# Antibody Fv design against a Hymenobacteraceae sensory rhodopsin transducer

Target, the sensory rhodopsin transducer (possibly a single domain): MKSKTYGKKSWAFAGGCIPVDSTGKEPDYVSQEVLSILNTTPEEALVQLTFFYTDKEPVGGYEIKVAPQRIRMFSINDLIDPQAVPLGVPYGGVLESNVPVVVQLTRQHTGQSALALMGITVYQADGNS

Starting Fv, with VH and VL each numbered sequentially: VH: QVQLVQSGSEVKKPGASVKVSCKASGYTFTKDIMSWVRQAPGQGLEWMGWIQESQEQTKYGNNLQGRVTVTTDTSTATAYMEVRSLTSDDTAVYYCARFILRGGSLYHDVWGQGTLVTVSS VL: DVVMTQSPLSLPVTLGQPASISCRSSQSLESLNGENQLNWFQQRPGQSPRRLIYKASVRDSGVPDRFSGSGSGTTFTLKISRVEAEDVGIYYCMQFYQSPITFGQGTKVEIK

The predicted pose of the binder on its target:
């Protein structure tokens, strides 16, 4: 049976913003944005992130590795090199990978009891367009 | 309370290596970034590097290229810093310090007691 | 690298009098959310550094209210409203806006 390739090498999202307020117990109930990267391939995924802001030059050089045939989930709040992503600031991101991956962004907002969780669909930038 | 306890002072000859340990205690369920800073006699603080285990990432100061390695052993809650190819200019007190990655702020909140490394012939 | 410049480097002060330490950065430390990524540390003689102030102006837990931080962008100030004998030591500013982390040269505070 022929293997099926899932995902794309290029992704973008435009609706990022890490909520400022948290009311939950650390670490599980902190307001955060979680980036999820699925690597279904037999090779290690080497992923590069670049963040874009409203009135600041883009910041790149964030490197993420995802082992073969694994998922990796991490909080964008945890990225610090070269710079942290500021809380409460709109941002977008571009993700480039050496192998096809599937990407999802999830916002967890614990600042108010009426707000909980939002999944954000990431745009696939690879294609025949 | 979170505490960082470092290994004892060391005397080394030029060309040797030194490995300083930093054992953490009083930990809660929070993520750690361990930073290393040194201070030569009568001088200011110089950042050496950090390790962020959760991101599998290390970063080093520009003036230390290739001579410094930082690692962690999570089973013993211990961080390590090794300096290779020592010279007398590496004589300093070496500190470990924890970064806080919470509430949108990144800052050193806890420092170890320091480890004096003396390099002499 | 972001260069951090402190002044004065030596500050003799009379007990009970105010002290003021300046720190200047080679580029802005202010993020888009208005937070300044600038910390102040105290190092008493023979001790490890201790954090006093983070985000330029927020006093750390257990730090006496005679310590205050101010400033934004490229210029920051640490003030001690009334110097006590226990305040002798070296004070450092530090930035983490841009990797790598860099420190000021330190300001030695002494009682004259």

All structures here are computed, so read every effect on binding as a prediction rather than a measurement.

## VH and the target's Glu26 loop

Predicted consequence of VH p.Arg102Lys: strengthened binding. In CDR3, the arginine forms a salt bridge with target Glu26 and lies against Glu26 and Val30. Lysine keeps the positive charge and the bridge but gives up the packing. Nearby, VH Phe29 settles against target Glu26, and VH Gln57 gains a hydrogen bond to target Asp81. These shifts do not establish a clear cause for the gain. This variant becomes the template, the design on which further changes are made and judged.

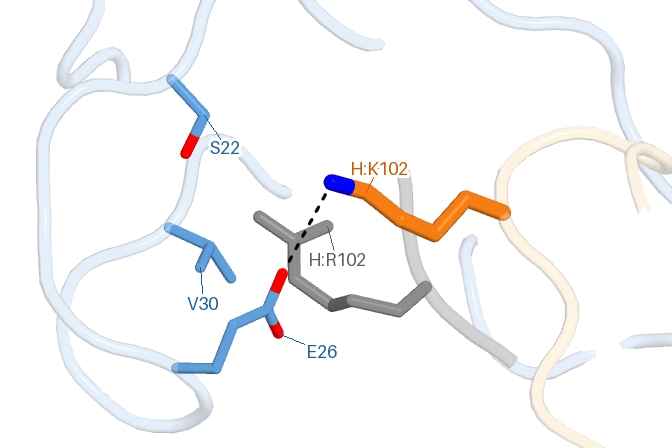
VH p.Arg102Lys near target Ser22, Glu26 and Val30, with the old side chain gray, the new one orange and target residues blue. Here and below, any dashes link polar atoms that lie close in one sampled model; the text follows the consensus of the predictions, so the two can differ.

In this binder, combining VH p.Tyr27Lys, p.Ser54Gly and p.Lys102Arg does not appreciably alter predicted binding. VH Tyr27 only grazes target Glu26 and Pro27, and lysine makes no lasting contact. VH Ser54 is similarly marginal beside target Arg72 and Asp78, so glycine has little to lose. Arginine keeps the bridge to target Glu26. The new VH Phe29 and Gln57 contacts disappear, and Gln57 bonds to the backbone of target Glu63 instead. The template is unchanged.

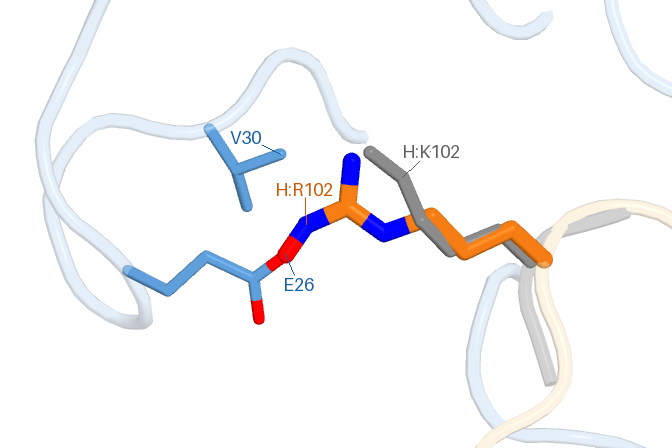
VH p.Lys102Arg with target Glu26 and Val30.

I'd call VH p.Tyr107Asn a predicted loser for binding the target. Neither side chain at this CDR3 position holds a contact with the target, but others shift. VH Phe29 leaves target Glu26, and VH Lys31 and Gln55 stop packing against target Asp78, although VL Tyr97 gains target Gln83. The aromatic ring may support the binding loops from within the antibody, a role the smaller asparagine would fill poorly. Tyrosine stays.

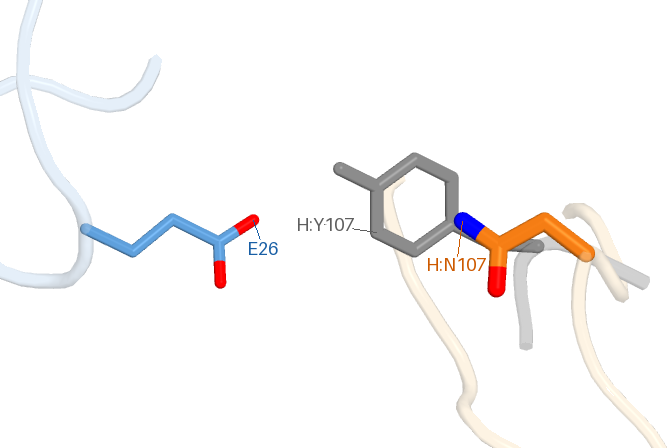
VH p.Tyr107Asn with target Glu26.

## VL CDR1 and VH CDR2

Now, when it comes to VL p.Leu32Pro, modeled binding gets better. In CDR1, leucine rests against target Tyr53, Lys56 and Val89. Proline keeps the first two and exchanges Val89 for Pro86, while VL Tyr97 comes up against target Gln83. Its ring offers a compact nonpolar surface and restricts the backbone, which may hold the loop in a shape suited to this patch. The change enters the template.

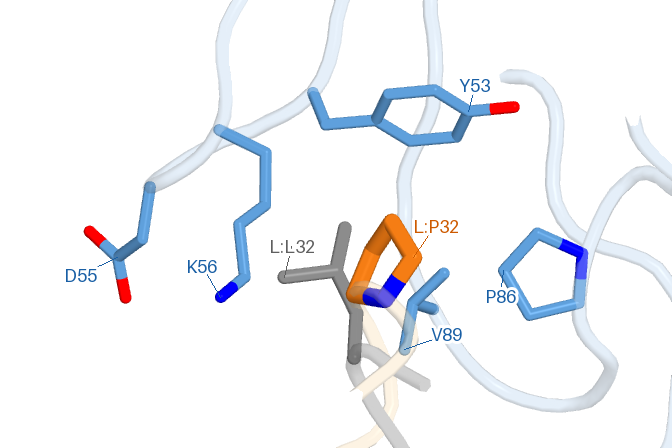
VL p.Leu32Pro among target Tyr53, Asp55, Lys56, Pro86 and Val89.

For the binder in complex with the target, the variant combining VH p.Gln55Met, VH p.Gln57Ser and VL p.Ser31Gln is predicted to enhance affinity. VH Met55 retains the backbone hydrogen bond to target Arg72 and the packing against Phe74 and Asp78, and also reaches Leu79. A flexible nonpolar side chain plausibly suits the phenylalanine and leucine better than an amide does.

VH Ser57 gives up only faint contacts with target Glu63 and Asp81. VL Gln31 remains peripheral, brushing target Lys56, Ala84 and Pro86, while VL Asn33 gains target Val89. The credit cannot be divided among the three changes, and all are carried forward.

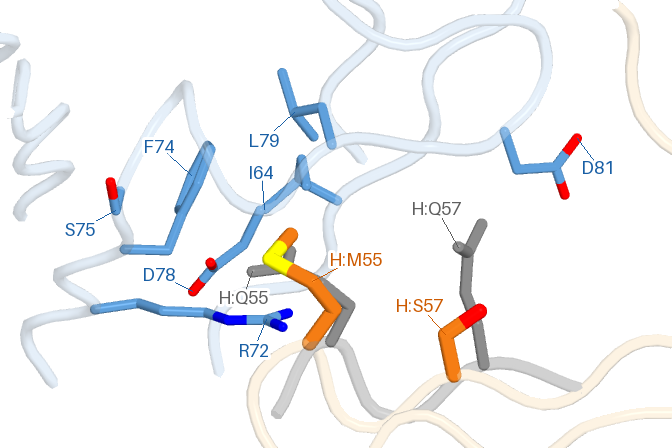
VH p.Gln55Met and p.Gln57Ser with target Ile64, Arg72, Phe74, Ser75, Asp78, Leu79 and Asp81.

## The CDR3 loops and their neighbors

Predicted consequence of VH p.Lys102Arg alone: essentially preserved binding. Here arginine loses the bridge to target Glu26 and only skims Leu87, and VH Lys31 slips off target Pro27. The bridge therefore seems dispensable in this setting, and the earlier advantage of lysine does not look general. The template keeps lysine.

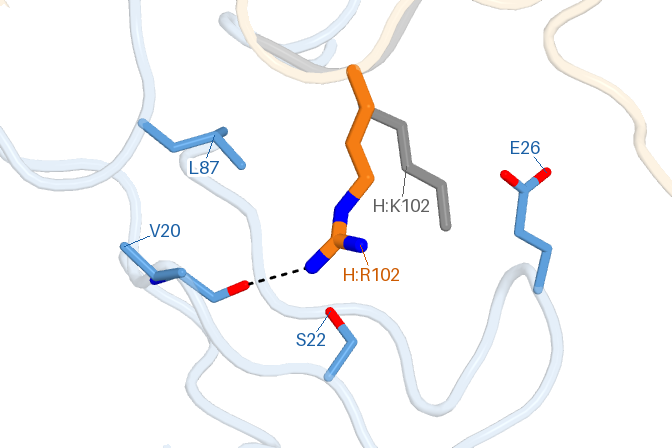
VH p.Lys102Arg with target Val20, Ser22, Glu26 and Leu87.

In this binder, VH p.Leu101Pro with VH p.Lys102Arg and VL p.Asp60Glu reduces predicted binding. Proline still meets target Ile80, as leucine does, and arginine bridges to target Glu26 while leaning on Leu87. VL position 60, in CDR2, stays out of contact. These contacts do not explain the decline. Since arginine alone is neutral, a proline constraint on VH CDR3 is a reasonable but unproven suspect. None of the changes is kept.

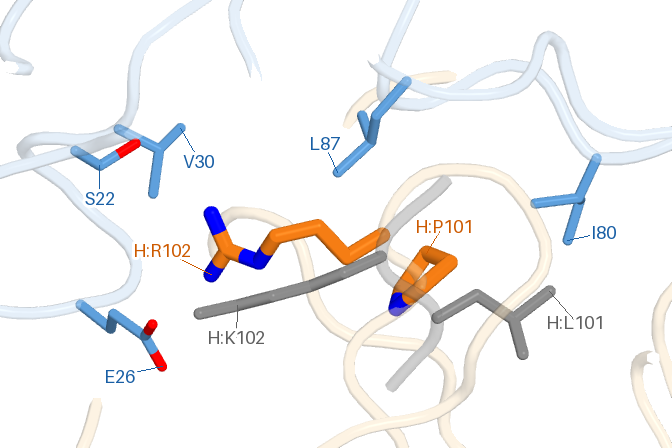
VH p.Lys102Arg and p.Leu101Pro with target Ser22, Glu26, Val30, Ile80 and Leu87.

I'd call the combination of VH p.Ser54Leu, VH p.Leu101Tyr and VL p.Tyr97Leu a loser for modeled binding. VH Ser54 hydrogen bonds to target Asp78 in the current template, whereas leucine can only lie against it. VH Tyr101 loses the hold on target Ile80, and VL Leu97 trades firm packing against target Gln83 for glancing contacts.

Elsewhere, VH Lys102 exchanges its bridge to target Glu26 for contact with Leu87, and VH Lys31 and Lys59 stop packing against target Pro27 and Asp81, respectively. The cost may be spread over several sites, and the template stands.

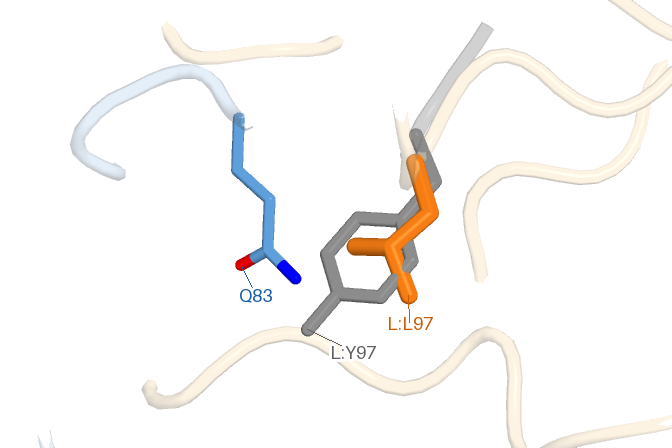
VL p.Tyr97Leu with target Gln83.

Now, when it comes to VH p.Asp109Phe with VL p.Pro32Leu and p.Gln98Val, predicted binding gets much worse. VL Leu32 returns from target Pro86 to Val89, undoing a favorable change, and VL Val98 cannot make glutamine's hydrogen bond to target Gln83. VL Tyr97 also leaves Gln83, and VH Lys31 leaves target Pro27. VL Gln31 replaces Asn33 against target Pro86, while Asn33 bonds to the backbone of target Leu87.

VH position 109 touches the target in neither form, but replacing an acid with a large ring could disturb the base of CDR3. The variant is set aside without a single identifiable cause.

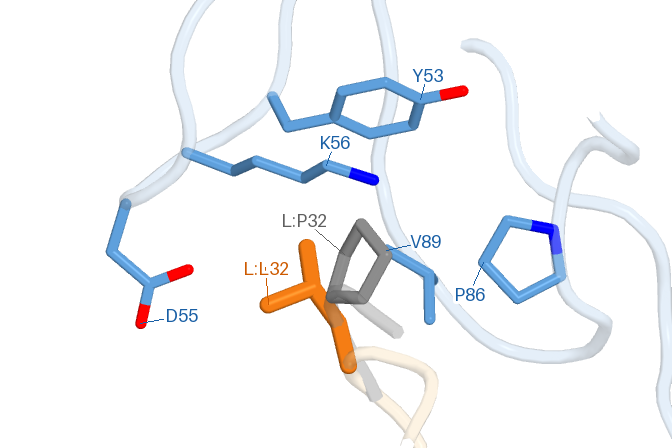
VL p.Pro32Leu among target Tyr53, Asp55, Lys56, Pro86 and Val89.

## Around target Glu26, Asp78 and Asp81

For the binder in complex with the target, VH p.Ser54Glu is predicted to be affinity-neutral. Serine's hydrogen bond to target Asp78 gives way to slight contact with Arg72 and Asp78. An acid might be expected to repel Asp78, but it makes little contact, and the nearby arginine may offset its charge. The hydrogen bond appears optional. Serine remains in the template.

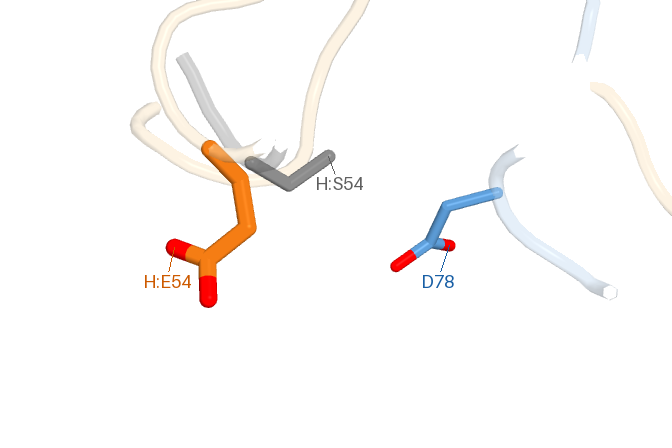
VH p.Ser54Glu with target Asp78.

Predicted consequence of VH p.Phe29Asn and p.Gly103Ser with VL p.Ser99Asp: weakened binding. In VL CDR3, Ser99 hydrogen bonds to target Asp81. Aspartate preserves the packing against target Asp81 and Pro82 and the backbone bond to Pro82, but replaces the side-chain bond with neighboring negative charges. That repulsion is a plausible cost, though it is not tested alone.

VH Asn29 also largely releases target Glu26, and VL Asn33 loses target Val89. VH Ser103 gains packing and a backbone hydrogen bond at target Leu87, which evidently does not compensate. The template is retained.

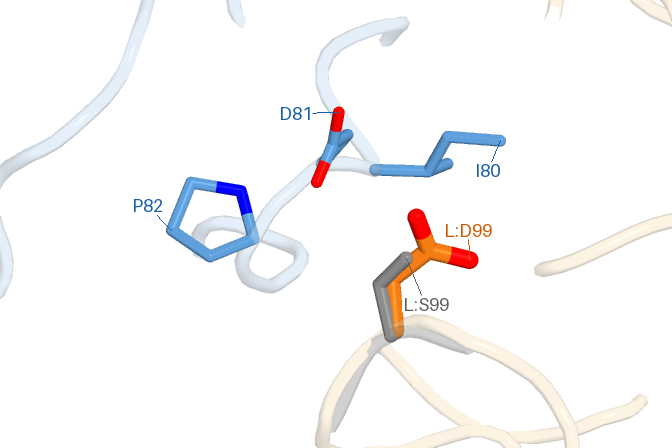
VL p.Ser99Asp with target Ile80, Asp81 and Pro82.

In this binder, VH p.Phe29Trp leaves predicted binding about the same. Phenylalanine lies against target Glu26, while the larger tryptophan finds no stable contact. This CDR1 contact therefore seems to contribute little, at least when the replacement is aromatic. The change is not adopted.

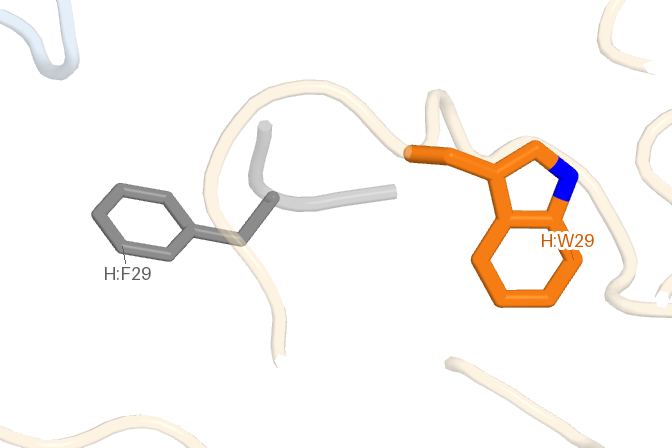
VH p.Phe29Trp, with the earlier binder overlaid on the new pose and no target residue near enough to be drawn.

## Target Ile80 and the loop that follows it

I'd call VH p.Ile33Thr neutral for modeled binding. Isoleucine in CDR1 presses against target Ile80, which the smaller, more polar threonine only grazes, and VH Lys31 loses target Pro27. VH Trp50, Gln52 and Leu101 also surround Ile80 and may cover for the loss. Isoleucine stays.

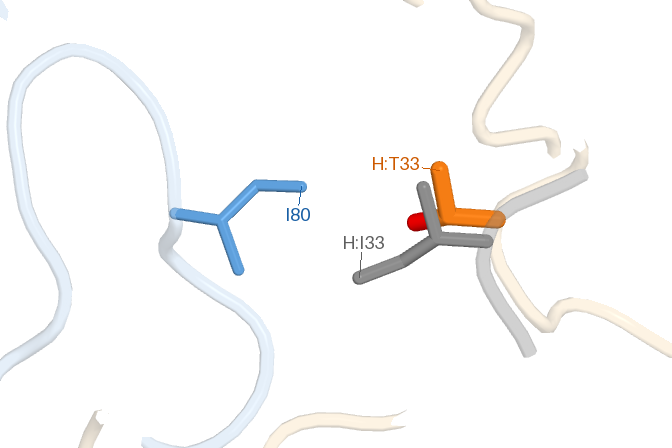
VH p.Ile33Thr with target Ile80.

Now, when it comes to VH p.Lys102Arg with VL p.Gln98Val and p.Pro100Arg, predicted binding stays roughly where it was. VH Arg102 keeps the bridge to target Glu26, and VL position 100 remains out of contact. VL Val98 again forfeits the bond to target Gln83, and VL Phe96 leaves target Ile80. In possible compensation, VL Gln31 meets target Pro86 and VL Asn33 bonds to the backbone of target Leu87. Valine can thus be tolerated, and is unlikely to explain the earlier steep drop by itself. The template does not change.

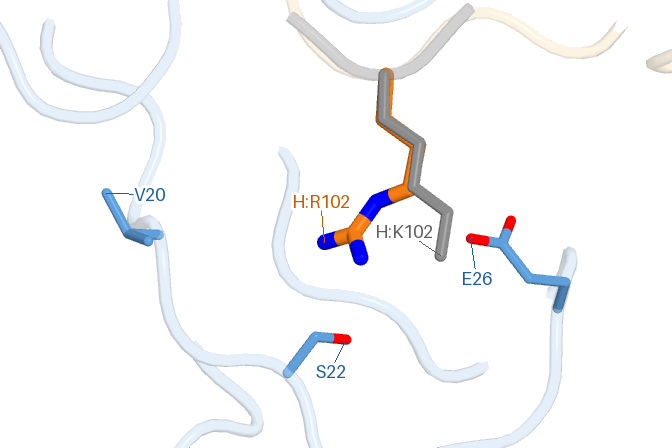
VH p.Lys102Arg with target Val20, Ser22 and Glu26.

For the binder in complex with the target, the variant combining VH p.Phe29Ile, p.Leu101Val and p.Gly104Leu is predicted to reduce affinity. VH Ile29 loses target Glu26, and the shorter VH Val101 no longer reaches target Ile80. VH Gly104 merely skims target Ala84, whereas leucine covers Gln83, Ala84 and Pro86. Meanwhile VL Pro32 loses target Tyr53, and VL Asn33 loses target Pro86 and Val89. The added bulk may crowd VL CDR1 away from its patch. These changes are dropped.

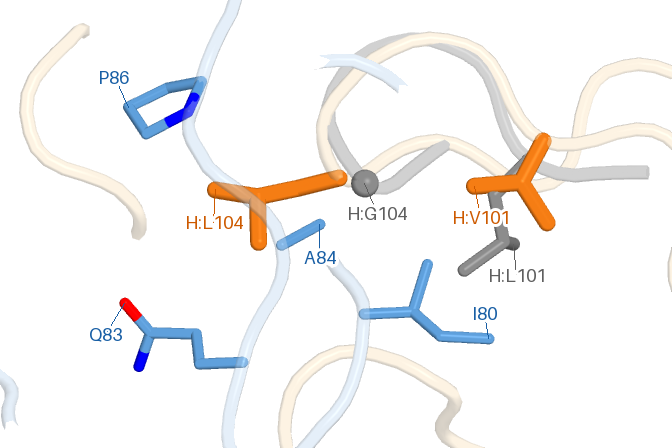
VH p.Gly104Leu and p.Leu101Val with target Ile80, Gln83, Ala84 and Pro86.

Predicted consequence of VH p.Ile33Met and p.Gly104Val with VL p.Gln98Ser: weaker binding. VH Met33 has only slight contact with target Ile80, and VL Ser98 loses the bond to target Gln83. VH Val104 rests on target Ala84 and Pro86 as VL Pro32 shifts from Pro86 to Val89. The VH Lys102 bridge to target Glu26 and the VH Lys31 contact with target Pro27 also go. Similar losses at VH position 33 and VL position 98 are tolerated in other variants, which casts suspicion on position 104 without isolating it. The template holds.

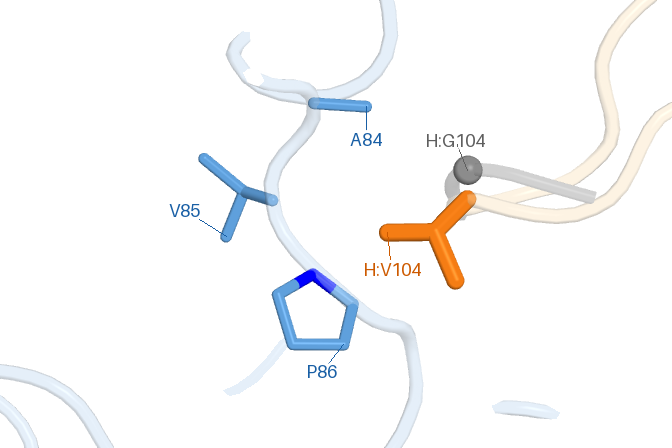
VH p.Gly104Val with target Ala84, Val85 and Pro86.

In this binder, VH p.Trp50Phe with p.Ser54Gly and p.Gly104Asp sharply reduces predicted binding. In CDR2, tryptophan spans target Ile80 and Asp81, while the smaller phenylalanine covers only Ile80. VH Gly54 loses the apparently optional bond to target Asp78. VH Asp104 meets target Pro86 and bonds to the backbone of Leu87, and VL Gln98 gains packing against target Gln83, but VL Asn33 loses Pro86. The smaller ring and renewed crowding near Pro86 may both contribute. None of this is carried forward.

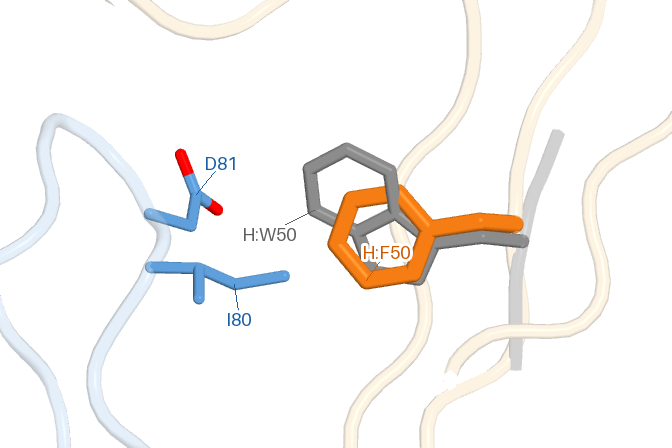
VH p.Trp50Phe with target Ile80 and Asp81.

## The whole interface

The best design carries VH p.Gln55Met, p.Gln57Ser and p.Arg102Lys with VL p.Ser31Gln and p.Leu32Pro. Its predicted binding is far better than that of the starting Fv, and its interface is modeled with confidence.

Its sequence: VH: QVQLVQSGSEVKKPGASVKVSCKASGYTFTKDIMSWVRQAPGQGLEWMGWIQESMESTKYGNNLQGRVTVTTDTSTATAYMEVRSLTSDDTAVYYCARFILKGGSLYHDVWGQGTLVTVSS VL: DVVMTQSPLSLPVTLGQPASISCRSSQSLEQPNGENQLNWFQQRPGQSPRRLIYKASVRDSGVPDRFSGSGSGTTFTLKISRVEAEDVGIYYCMQFYQSPITFGQGTKVEIK

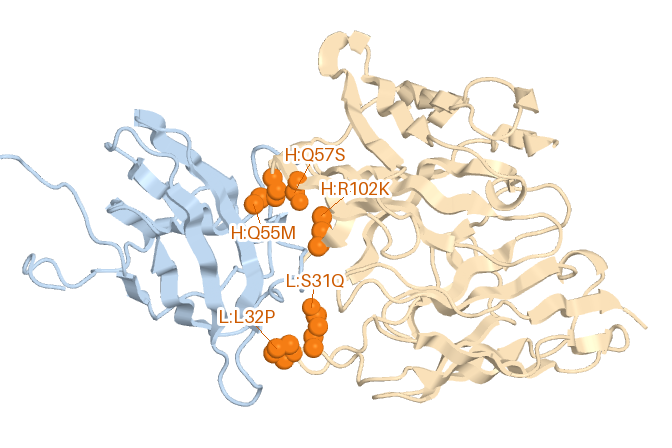
The whole final complex, with the target pale blue, the binder pale orange and side chains that differ from the start as orange spheres.

The predictions favor a binder centered on target Asp78 through Pro86. Target Ile80 takes nonpolar cover from VH Trp50 and Leu101 and VL Phe96, with more latitude at VH position 33. The target's acids meet positive or neutral polar partners: VH Lys31 at Asp78, and VH Lys59 and VL Ser99 at Asp81. On the flanks, the favored design places VH Met55 against target Phe74 and Leu79, and the compact VL Pro32 against target Tyr53, Lys56 and Pro86. Either lysine or arginine can serve at VH position 102 near target Glu26, and the contacts of VH Phe29, VH Ser54 and VL Gln98 appear negotiable.

The predictions favor keeping VH Tyr107, although it makes no direct contact. They also argue against an acid beside target Asp81, a smaller ring at VH position 50, replacing VH Leu101, or adding a side chain at VH Gly104, though each of these cautions rests on variants with several changes.